# Nanobody substitutions at a mixed nonpolar and charged surface of uS19c

Small ribosomal subunit protein uS19c presented a binder with a problem of mixed chemistry. The site ran across strands, loops and helices, with aliphatic and aromatic side chains lying among charged residues and exposed backbone groups. Covering nonpolar surface is generally favorable, but polar groups stripped of their water need new partners, and a nanobody had to reconcile the two within one pose.

Target sequence: MTRSLKKNPFVANHLLRKIEKLNKKAEKEIIVTWSRASTIIPTMIGHTIAIHNGREHLPIYITDRMVGHKLGEFAPTLNFRGHAKNDNKSRR

Starting nanobody sequence: QVQLVESGGGLVQPGGSLRLSCAASGFTFSSDVVITMGWFRQAPGQGLEAVAAIVIIVGITYYADSVKGRFTISRDNSKNTLYLQMNSLRAEDTAVYYCAAVVIIITRPIRPEMYWGQGTLVTVSS

Backbone model:
């Protein structure tokens, strides 16, 4: 039994307001957020959210399979792999 | 196996145009995979800079402020090819341009993967 039977998922207020506004307008503009701790809820499905990873905002399309996960799980804090200003090691 | 191969770089005068291509292969599309593709660049002595991105399933695009209005990212789904149309080129656009794909597998555990092409040099010089 989970202890979250009445627990509401955390979603940052600015994110909730932006999604509500876009859903009313039926618009699909990119939602930019710094809130990696926000939980993906059903009203977010079909939106593209650019999630900050410490350096860049990574635009991620939200699917129904993502509901219940935190935004940060889809934009790992990938700030390294050696250098901030150098050739990235992933450049092969 | 995922493979990204860029082409279309070269020498061009300021004000000119180039079209970069990125042929992608080895993708397996499923409901468990989310893909964003894009272009990054690295000028001499600089860090890697994001230039443009496209969210594959919906076609939504993003551009760095320095290239808005001049560059256009696009994709031809039938050819599995990503494009970057670069117009009104300037000397500061000189860089090695890399095609990249962010592939997110949403099964447990979550496994974001990033793939890179070899890079193609664009030189803008009078």
């Amino acid at each position: 039994m989970t202890r979250s039977l009445k627990k509401n998922p955390f979603v940052a207020n600015h994110l909730l307001r932006k999604i509500e506004k876009l859903n009313k307008k039926a618009e699909k503009e990119i939602i930019v957020t710094w809130s990696r701790a926000s939980t993906i809820i059903p009203t977010m499905i079909g939106h593209t959210i650019a999630i900050h990873n410490g350096r860049e905002h990574l635009p991620i399309y939200i699917t129904d399979r993502m509901v219940g996960h935190k935004l940060g799980e889809f934009a790992p804090t990938l700030n390294f792999r050696g250098h901030a200003k150098n050739d990235n090691k992933s450049r092969r | 196996q995922v493979q990204l191969v860029e082409s279309g770089g070269g020498l061009v005068q300021p004000g000119g145009s180039l079209r970069l291509s990125c042929a992608a292969s080895g993708f397996t599309f499923s409901s468990d995979v989310v893909i964003t593709m894009g272009w990054f660049r690295q000028a001499p002595g600089q860090g890697l800079e994001a230039v443009a991105a496209i969210v594959i399933i919906v076609g939504i695009t993003y551009y760095a402020d320095s290239v808005k209005g001049r560059f256009t990212i696009s994709r031809d789904n039938s050819k599995n090819t990503l494009y970057l149309q670069m117009n009104s080129l300037r000397a500061e656009d000189t860089a090695v341009y890399y095609c990249a794909a962010v592939v997110i597998i949403i099964t447990r555990p979550i496994r974001p993967e990033m793939y890179w092409g070899q890079g193609t040099l664009v030189t803008v010089s009078s």

All structures here were computer models, and the effects on binding were predicted by evaluating those models, not measured. Residues are numbered sequentially along each chain, without an antibody numbering scheme.

In the starting design, the binder's first complementarity-determining region (CDR1) met target P59, R65 and M66. CDR2 lay against target I30, P59 and Y61, while CDR3 reached target I60, R65, H69 and F74. Each candidate was made from the best design so far and compared with it.

## I106Y/R108L

The CDR3 pair I106Y/R108L left predicted affinity about unchanged. Tyrosine at binder position 106 rested against the helical target residue R65, as isoleucine had, and neither arginine nor leucine at 108 held a consistent contact. The pose shifted: binder I35 replaced I104 against target I60, binder V55 reached target P59, and binder L48 gained a backbone hydrogen bond to target R55. The rearrangement brought no net benefit, and the starting design was kept.

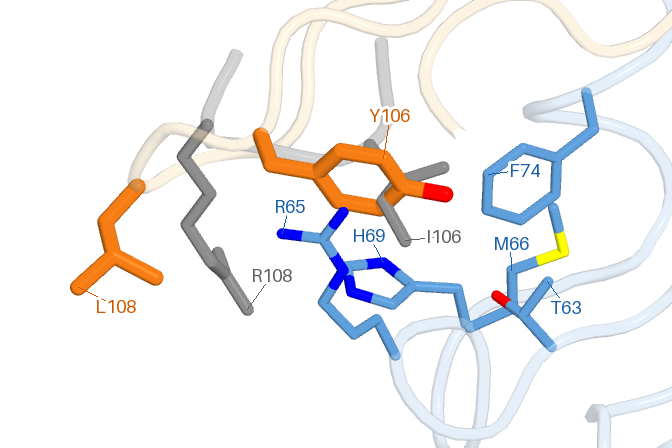
Close-up of I106Y/R108L, with old side chains in gray, new ones in orange, and target T63, R65, M66, H69 and F74 in blue. Each close-up shows one of several predicted models, with close polar atoms joined by dashes; the discussion ignores those that don't recur across predictions.

## I57V/I106L

With I57V/I106L, predicted affinity increased greatly. In CDR2, binder V57 settled against target Y61, whereas I57 had lacked a stable partner. In CDR3, L106 kept the contact with target R65 and added M66. Binder V55 also gained target P59, and binder Y62 gained target H57. Both substitutions preserved aliphatic character, which suggested a better fit of shape, although their contributions could not be separated. Both were carried forward.

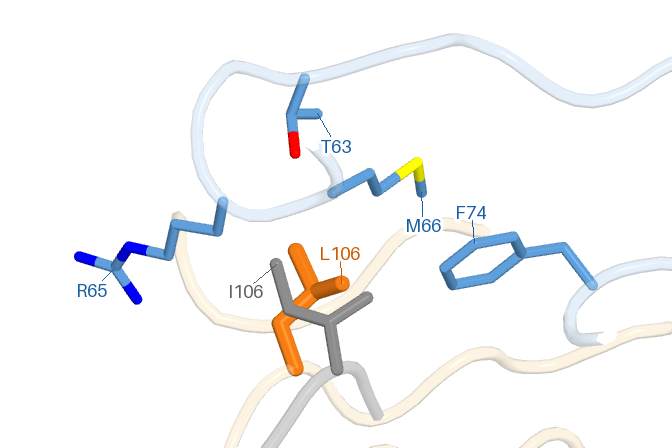
The I106L substitution beside target T63, R65, M66 and F74.

## V58W

The V58W candidate ranked far worse and was set aside. Binder V58 in CDR2 had lain against the target strand residue Y61, and with tryptophan the complex could not be modelled reliably. Binder V55 and V57 already shared that tyrosine, so there may have been too little room for an indole ring.

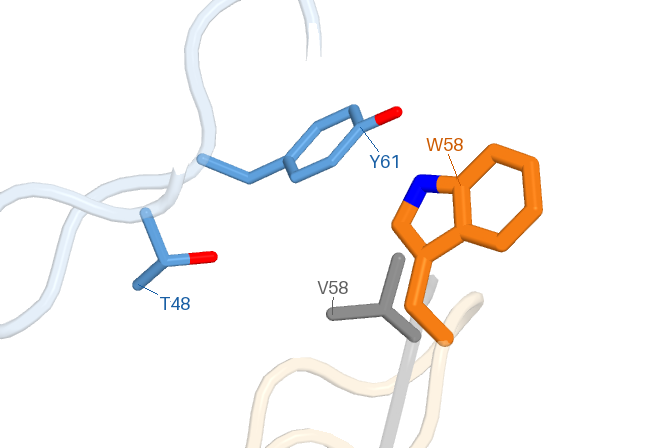
Binder substitution V58W with target T48 and Y61.

## D32Y

D32Y was expected to reduce affinity sharply. The CDR1 aspartate had formed a salt bridge with target R65, and the tyrosine variant had no dependable pose. A neutral phenol cannot balance arginine's charge as a carboxylate does, making the loss of that pairing a plausible cause. Binder D32 stayed.

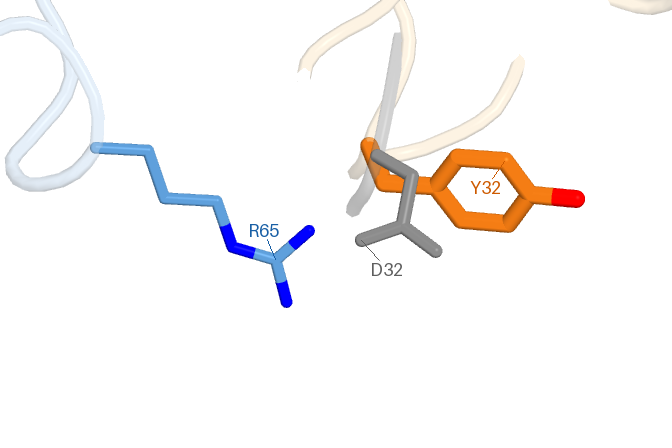
The D32Y substitution shown with target R65.

## P112K

Predicted affinity decreased with P112K. The CDR3 proline had rested on target P76. Lysine instead lay along target E73 and F74 and hydrogen-bonded to the backbone of target E73 and A75. Binder V102 picked up target P76, but binder A50 lost its backbone hydrogen bond to target E56. The new bonds may not have repaid that loss, the cost of desolvating lysine and the removal of proline's rigidity. Proline was retained.

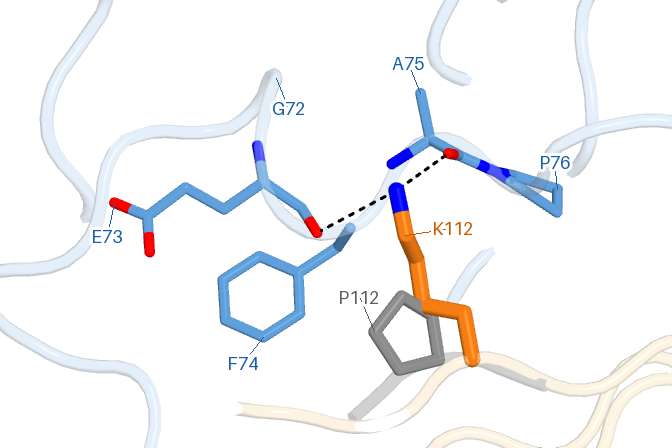
P112K alongside target G72, E73, F74, A75 and P76.

## T36I/R108W

The candidate carrying T36I/R108W ranked far worse. Binder T36 in CDR1 had touched target P59 and hydrogen-bonded to its backbone, while binder R108 had no regular partner. No trustworthy pose emerged for the variant. Isoleucine lacks threonine's hydroxyl, which offered one explanation, but an effect of the tryptophan could not be excluded. Neither substitution was kept.

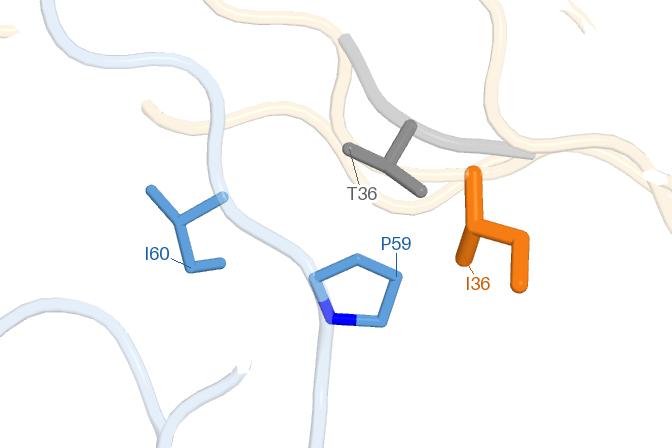
Close-up of T36I with target P59 and I60.

## V34I

V34I ranked about level with the best design so far. The longer CDR1 side chain remained on target Y61 but exchanged target M66 for T63, and binder V102 gained target P76. The position appeared to accommodate the extra carbon without profiting from it, so valine remained.

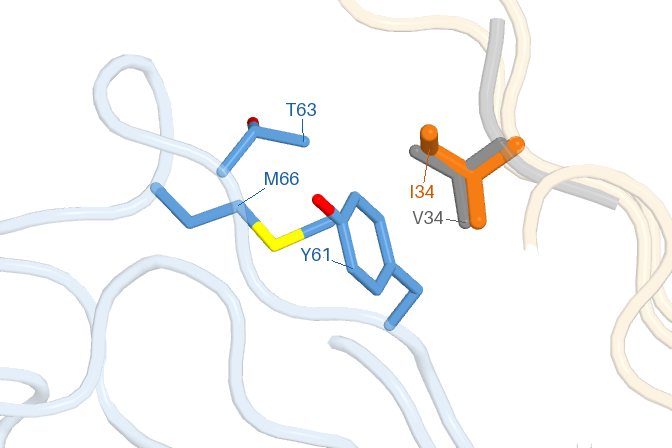
Binder V34I among target Y61, T63 and M66.

## D32W

D32W caused a large decrease in predicted affinity. It removed the carboxylate that had paired with target R65, and the binder could no longer be placed with confidence. This echoed D32Y and supported keeping the salt bridge, though both replacements were bulky as well as neutral, so size may also have mattered. The candidate was dropped.

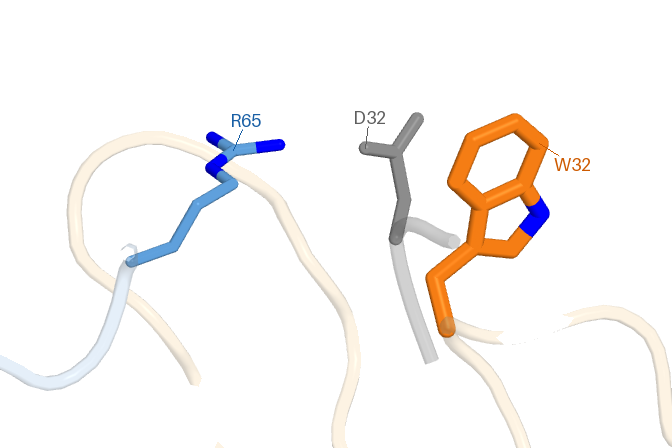
Close-up of D32W with target R65.

## I110Y

I110Y was expected to reduce affinity. Tyrosine at this CDR3 position contacted target H69 and F74, just as isoleucine had. The losses lay elsewhere: binder A50 gave up its backbone hydrogen bond to target E56, and binder Y62 left target P59. Accommodating the larger ring may have strained other parts of the interface. Isoleucine was kept.

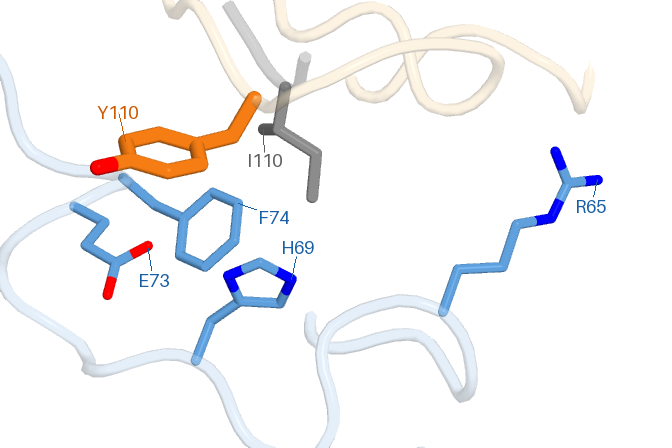
I110Y shown with target R65, H69, E73 and F74.

## Y62I/I104K

Predicted affinity fell steeply with Y62I/I104K. Binder Y62 in CDR2 had spanned target I30, H57 and P59, and binder I104 in CDR3 had sat against target I60 and F74. The variant's binding geometry was uncertain. Either removing the broad ring or placing a charge against nonpolar residues could have been responsible, and both substitutions were discarded.

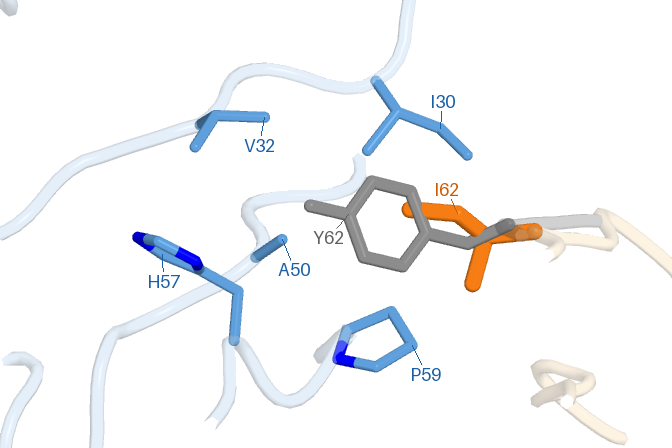
The Y62I substitution with target I30, V32, A50, H57 and P59.

## V102L

V102L was expected to enhance affinity. Valine at this CDR3 position had only grazed target I60, whereas leucine made full contact with both target I60 and P76. Binder Y62 additionally reached target A50. The longer side chain probably filled nonpolar space between a target strand and loop. This candidate became the best design so far, adding V102L to I57V/I106L.

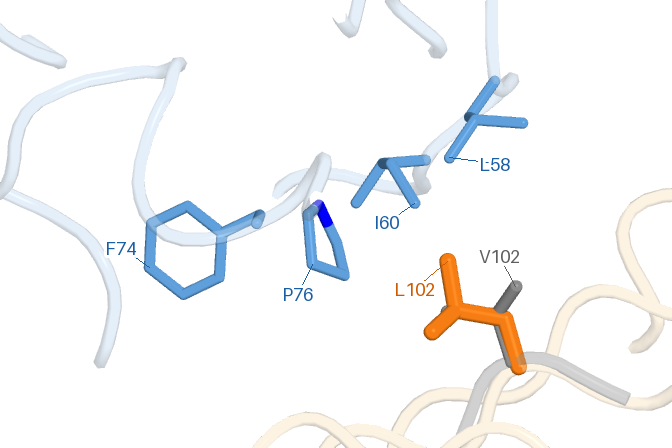
Binder V102L among target L58, I60, F74 and P76.

## I104L

The I104L candidate ranked far worse. Leucine kept target F74 but traded target I60 for M66, and the binder moved on the surface. Binder V34 lost target M66, binder Y62 lost target A50, and the framework residue Y98 lost target F80. Since leucine and isoleucine are isomers, the result pointed to the position of the branch as important here. Binder I104 was retained.

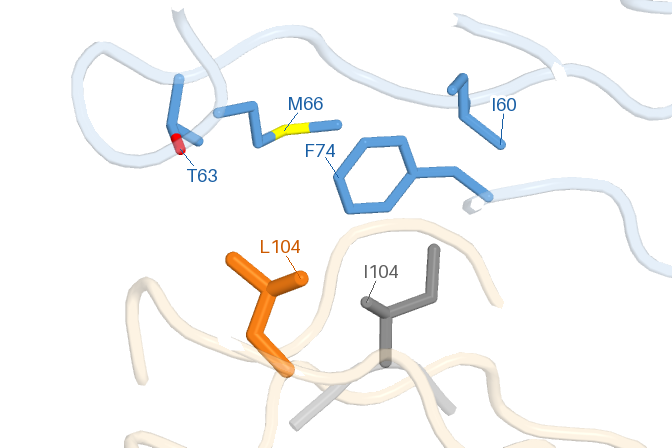
Close-up of I104L with target I60, T63, M66 and F74.

## I60D

Predicted affinity increased with I60D in the binder's CDR2. Isoleucine had contacted target I30. Aspartate preserved that contact and also met the target strand residue T48, forming a hydrogen bond with it. Binder L48 gained a backbone hydrogen bond to target R55, although binder L102 lost its packing against target I60. A polar side chain probably suited this spot because a partner lay within reach. I60D was carried forward.

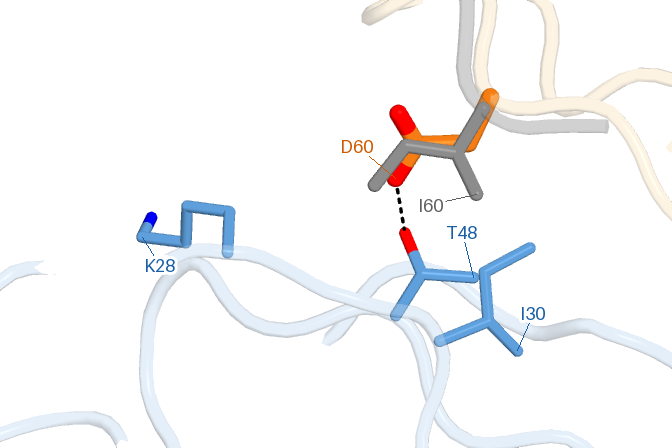
Binder substitution I60D with target K28, I30 and T48.

## V55N/Y62F

Together, V55N/Y62F were expected to reduce affinity greatly. Binder N55 held target Y61 but lost P59. Binder F62 kept target I30 and reached T48, giving up target V32, A50, H57 and P59. Binder T36 no longer packed against target P59, and the framework's backbone hydrogen bonds to target R55 and E56 disappeared. The added polarity at 55, the missing hydroxyl at 62, or both may have loosened this region. Neither was adopted.

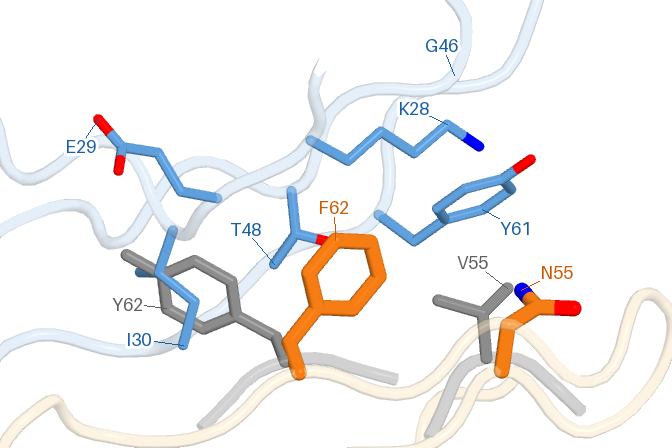
V55N/Y62F with the previous binder overlaid on the new pose, showing target K28, E29, I30, G46, T48 and Y61.

## D60P

D60P ranked far worse than the best design so far. Proline still touched target I30 but lost both the packing and the hydrogen bond with T48, and binder Y62 lost target V32. New contacts from binder Y98 to target G82 and from binder L102 to target I60 did not compensate. The result fitted a useful role for the hydrogen bond, though proline may also have distorted CDR2. Aspartate stayed.

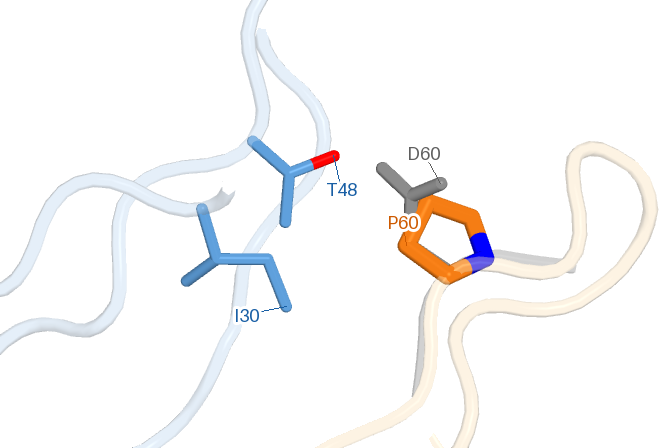
The D60P substitution beside target I30 and T48.

## L106K

With L106K, predicted affinity decreased sharply. Leucine had lain against target R65 and M66, while lysine scarcely reached R65. Binder Y62 lost target V32 and binder I104 lost target I60, although binder F40 gained target L58. Repulsion between lysine and arginine, together with poorer nonpolar packing, was a likely explanation. Leucine was kept.

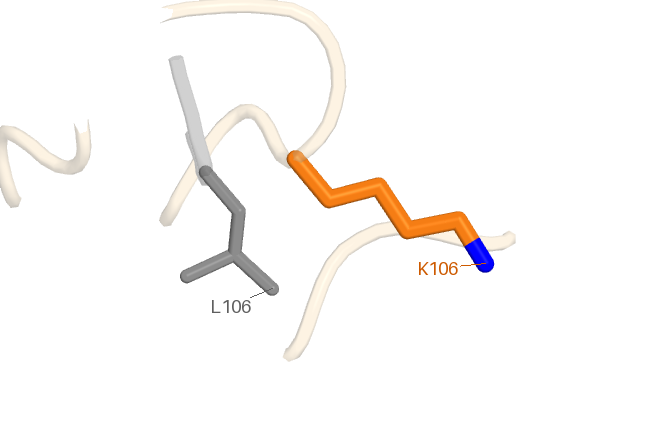
Close-up of L106K, with the previous binder superimposed on the new pose.

## V58I/Y62E

The V58I/Y62E candidate ranked far worse and was not kept. Binder I58 contacted target Y61 as valine had. Binder E62 only brushed target I30, V32 and P59, where tyrosine had covered these along with target A50 and H57. The backbone hydrogen bond from binder A50 to target E56 also went. The contacts cast more suspicion on the glutamate, but neither substitution was tested alone.

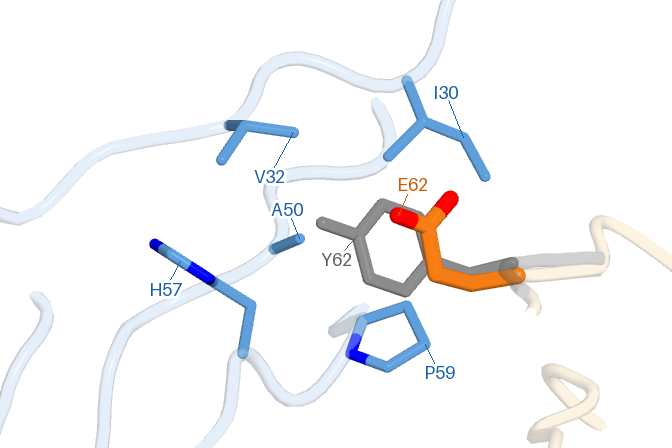
Y62E shown with target I30, V32, A50, H57 and P59.

## T36L

A large drop in predicted affinity followed T36L. Leucine lay against target L58 and P59 but could not reproduce threonine's hydrogen bond to the P59 backbone, and binder A50 lost its bond to target E56. In agreement with T36I/R108W, this suggested that extra nonpolar contact was a poor exchange for a small side chain with a well-placed hydroxyl. Threonine remained.

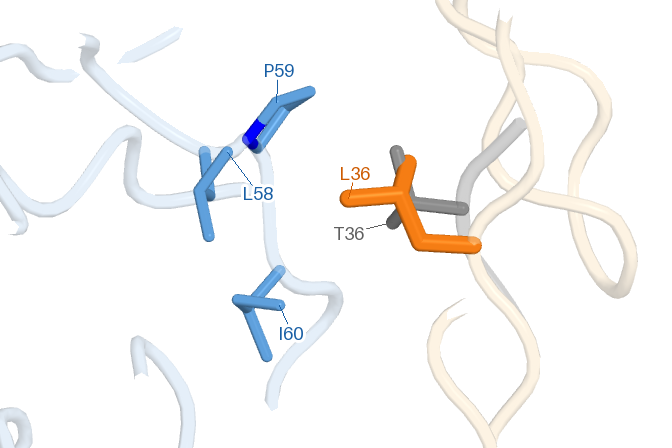
Binder T36L beside target L58, P59 and I60.

## A53R

A53R was expected to reduce affinity severely. The CDR2 alanine had set its methyl group against target P59, and the arginine variant yielded no reliable arrangement of the complex. With binder T36, V55 and Y62 gathered around the same proline, a long, charged side chain probably had nowhere to fit. Alanine was retained.

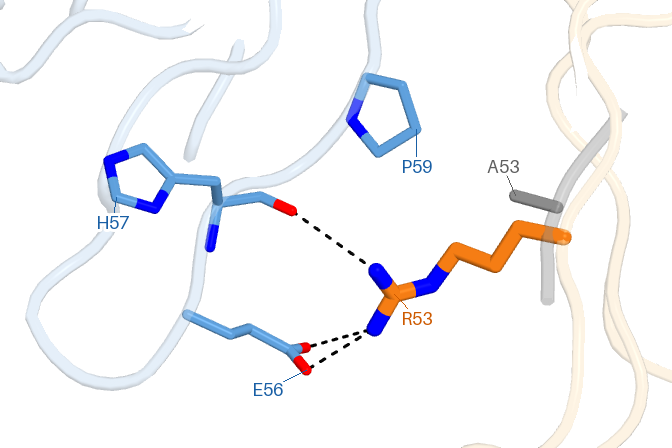
Close-up of A53R with target E56, H57 and P59.

## The resulting design: I57V/I60D/V102L/I106L

The best design overall carried I57V/I60D/V102L/I106L. It ranked far better than the starting design, and its interface was predicted with confidence.

Final nanobody sequence: QVQLVESGGGLVQPGGSLRLSCAASGFTFSSDVVITMGWFRQAPGQGLEAVAAIVIVVGDTYYADSVKGRFTISRDNSKNTLYLQMNSLRAEDTAVYYCAALVIILTRPIRPEMYWGQGTLVTVSS

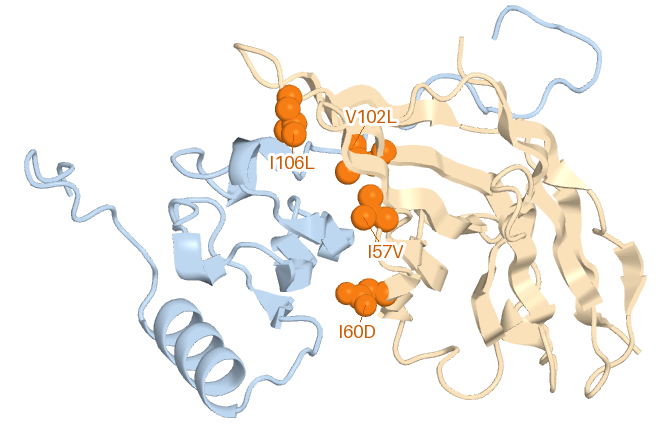
The whole final complex, with the target in pale blue, the binder in pale orange, and side chains that differ from the start as orange spheres.

## What this target wants from a binder

The predictions favored closely fitted aliphatic side chains over much of the site. Around target P59 and Y61, these were the compact binder residues A53, V55, V57 and V58, with binder Y62 spreading its ring across target I30, V32, A50, H57 and P59. In CDR3, they favored L102 and P112 at target P76, I104 at target I60 and F74, L106 at target R65 and M66, and I110 at target H69 and F74. The benefit of binder V57 and L106 was seen only as a pair, and binder position 34 accepted either valine or isoleucine.

Polar groups were favored where they had a specific partner: binder D32 with target R65, binder T36 with the backbone of target P59, and binder D60 with target T48. The framework took part too, covering target L78 and F80 and making backbone hydrogen bonds to target R55 and E56. Several candidates that ranked worse had lost the bond to E56.

The predictions argued against bulky residues at binder positions 53, 58 and 110, lysine at 106 or 112, and even the change to leucine at 104. Every replacement of binder Y62 ranked far worse, though each came with a second substitution. They also disfavored giving up the paired polar groups at binder positions 32, 36 and 60 for aromatic or nonpolar side chains, even when new contacts appeared in return.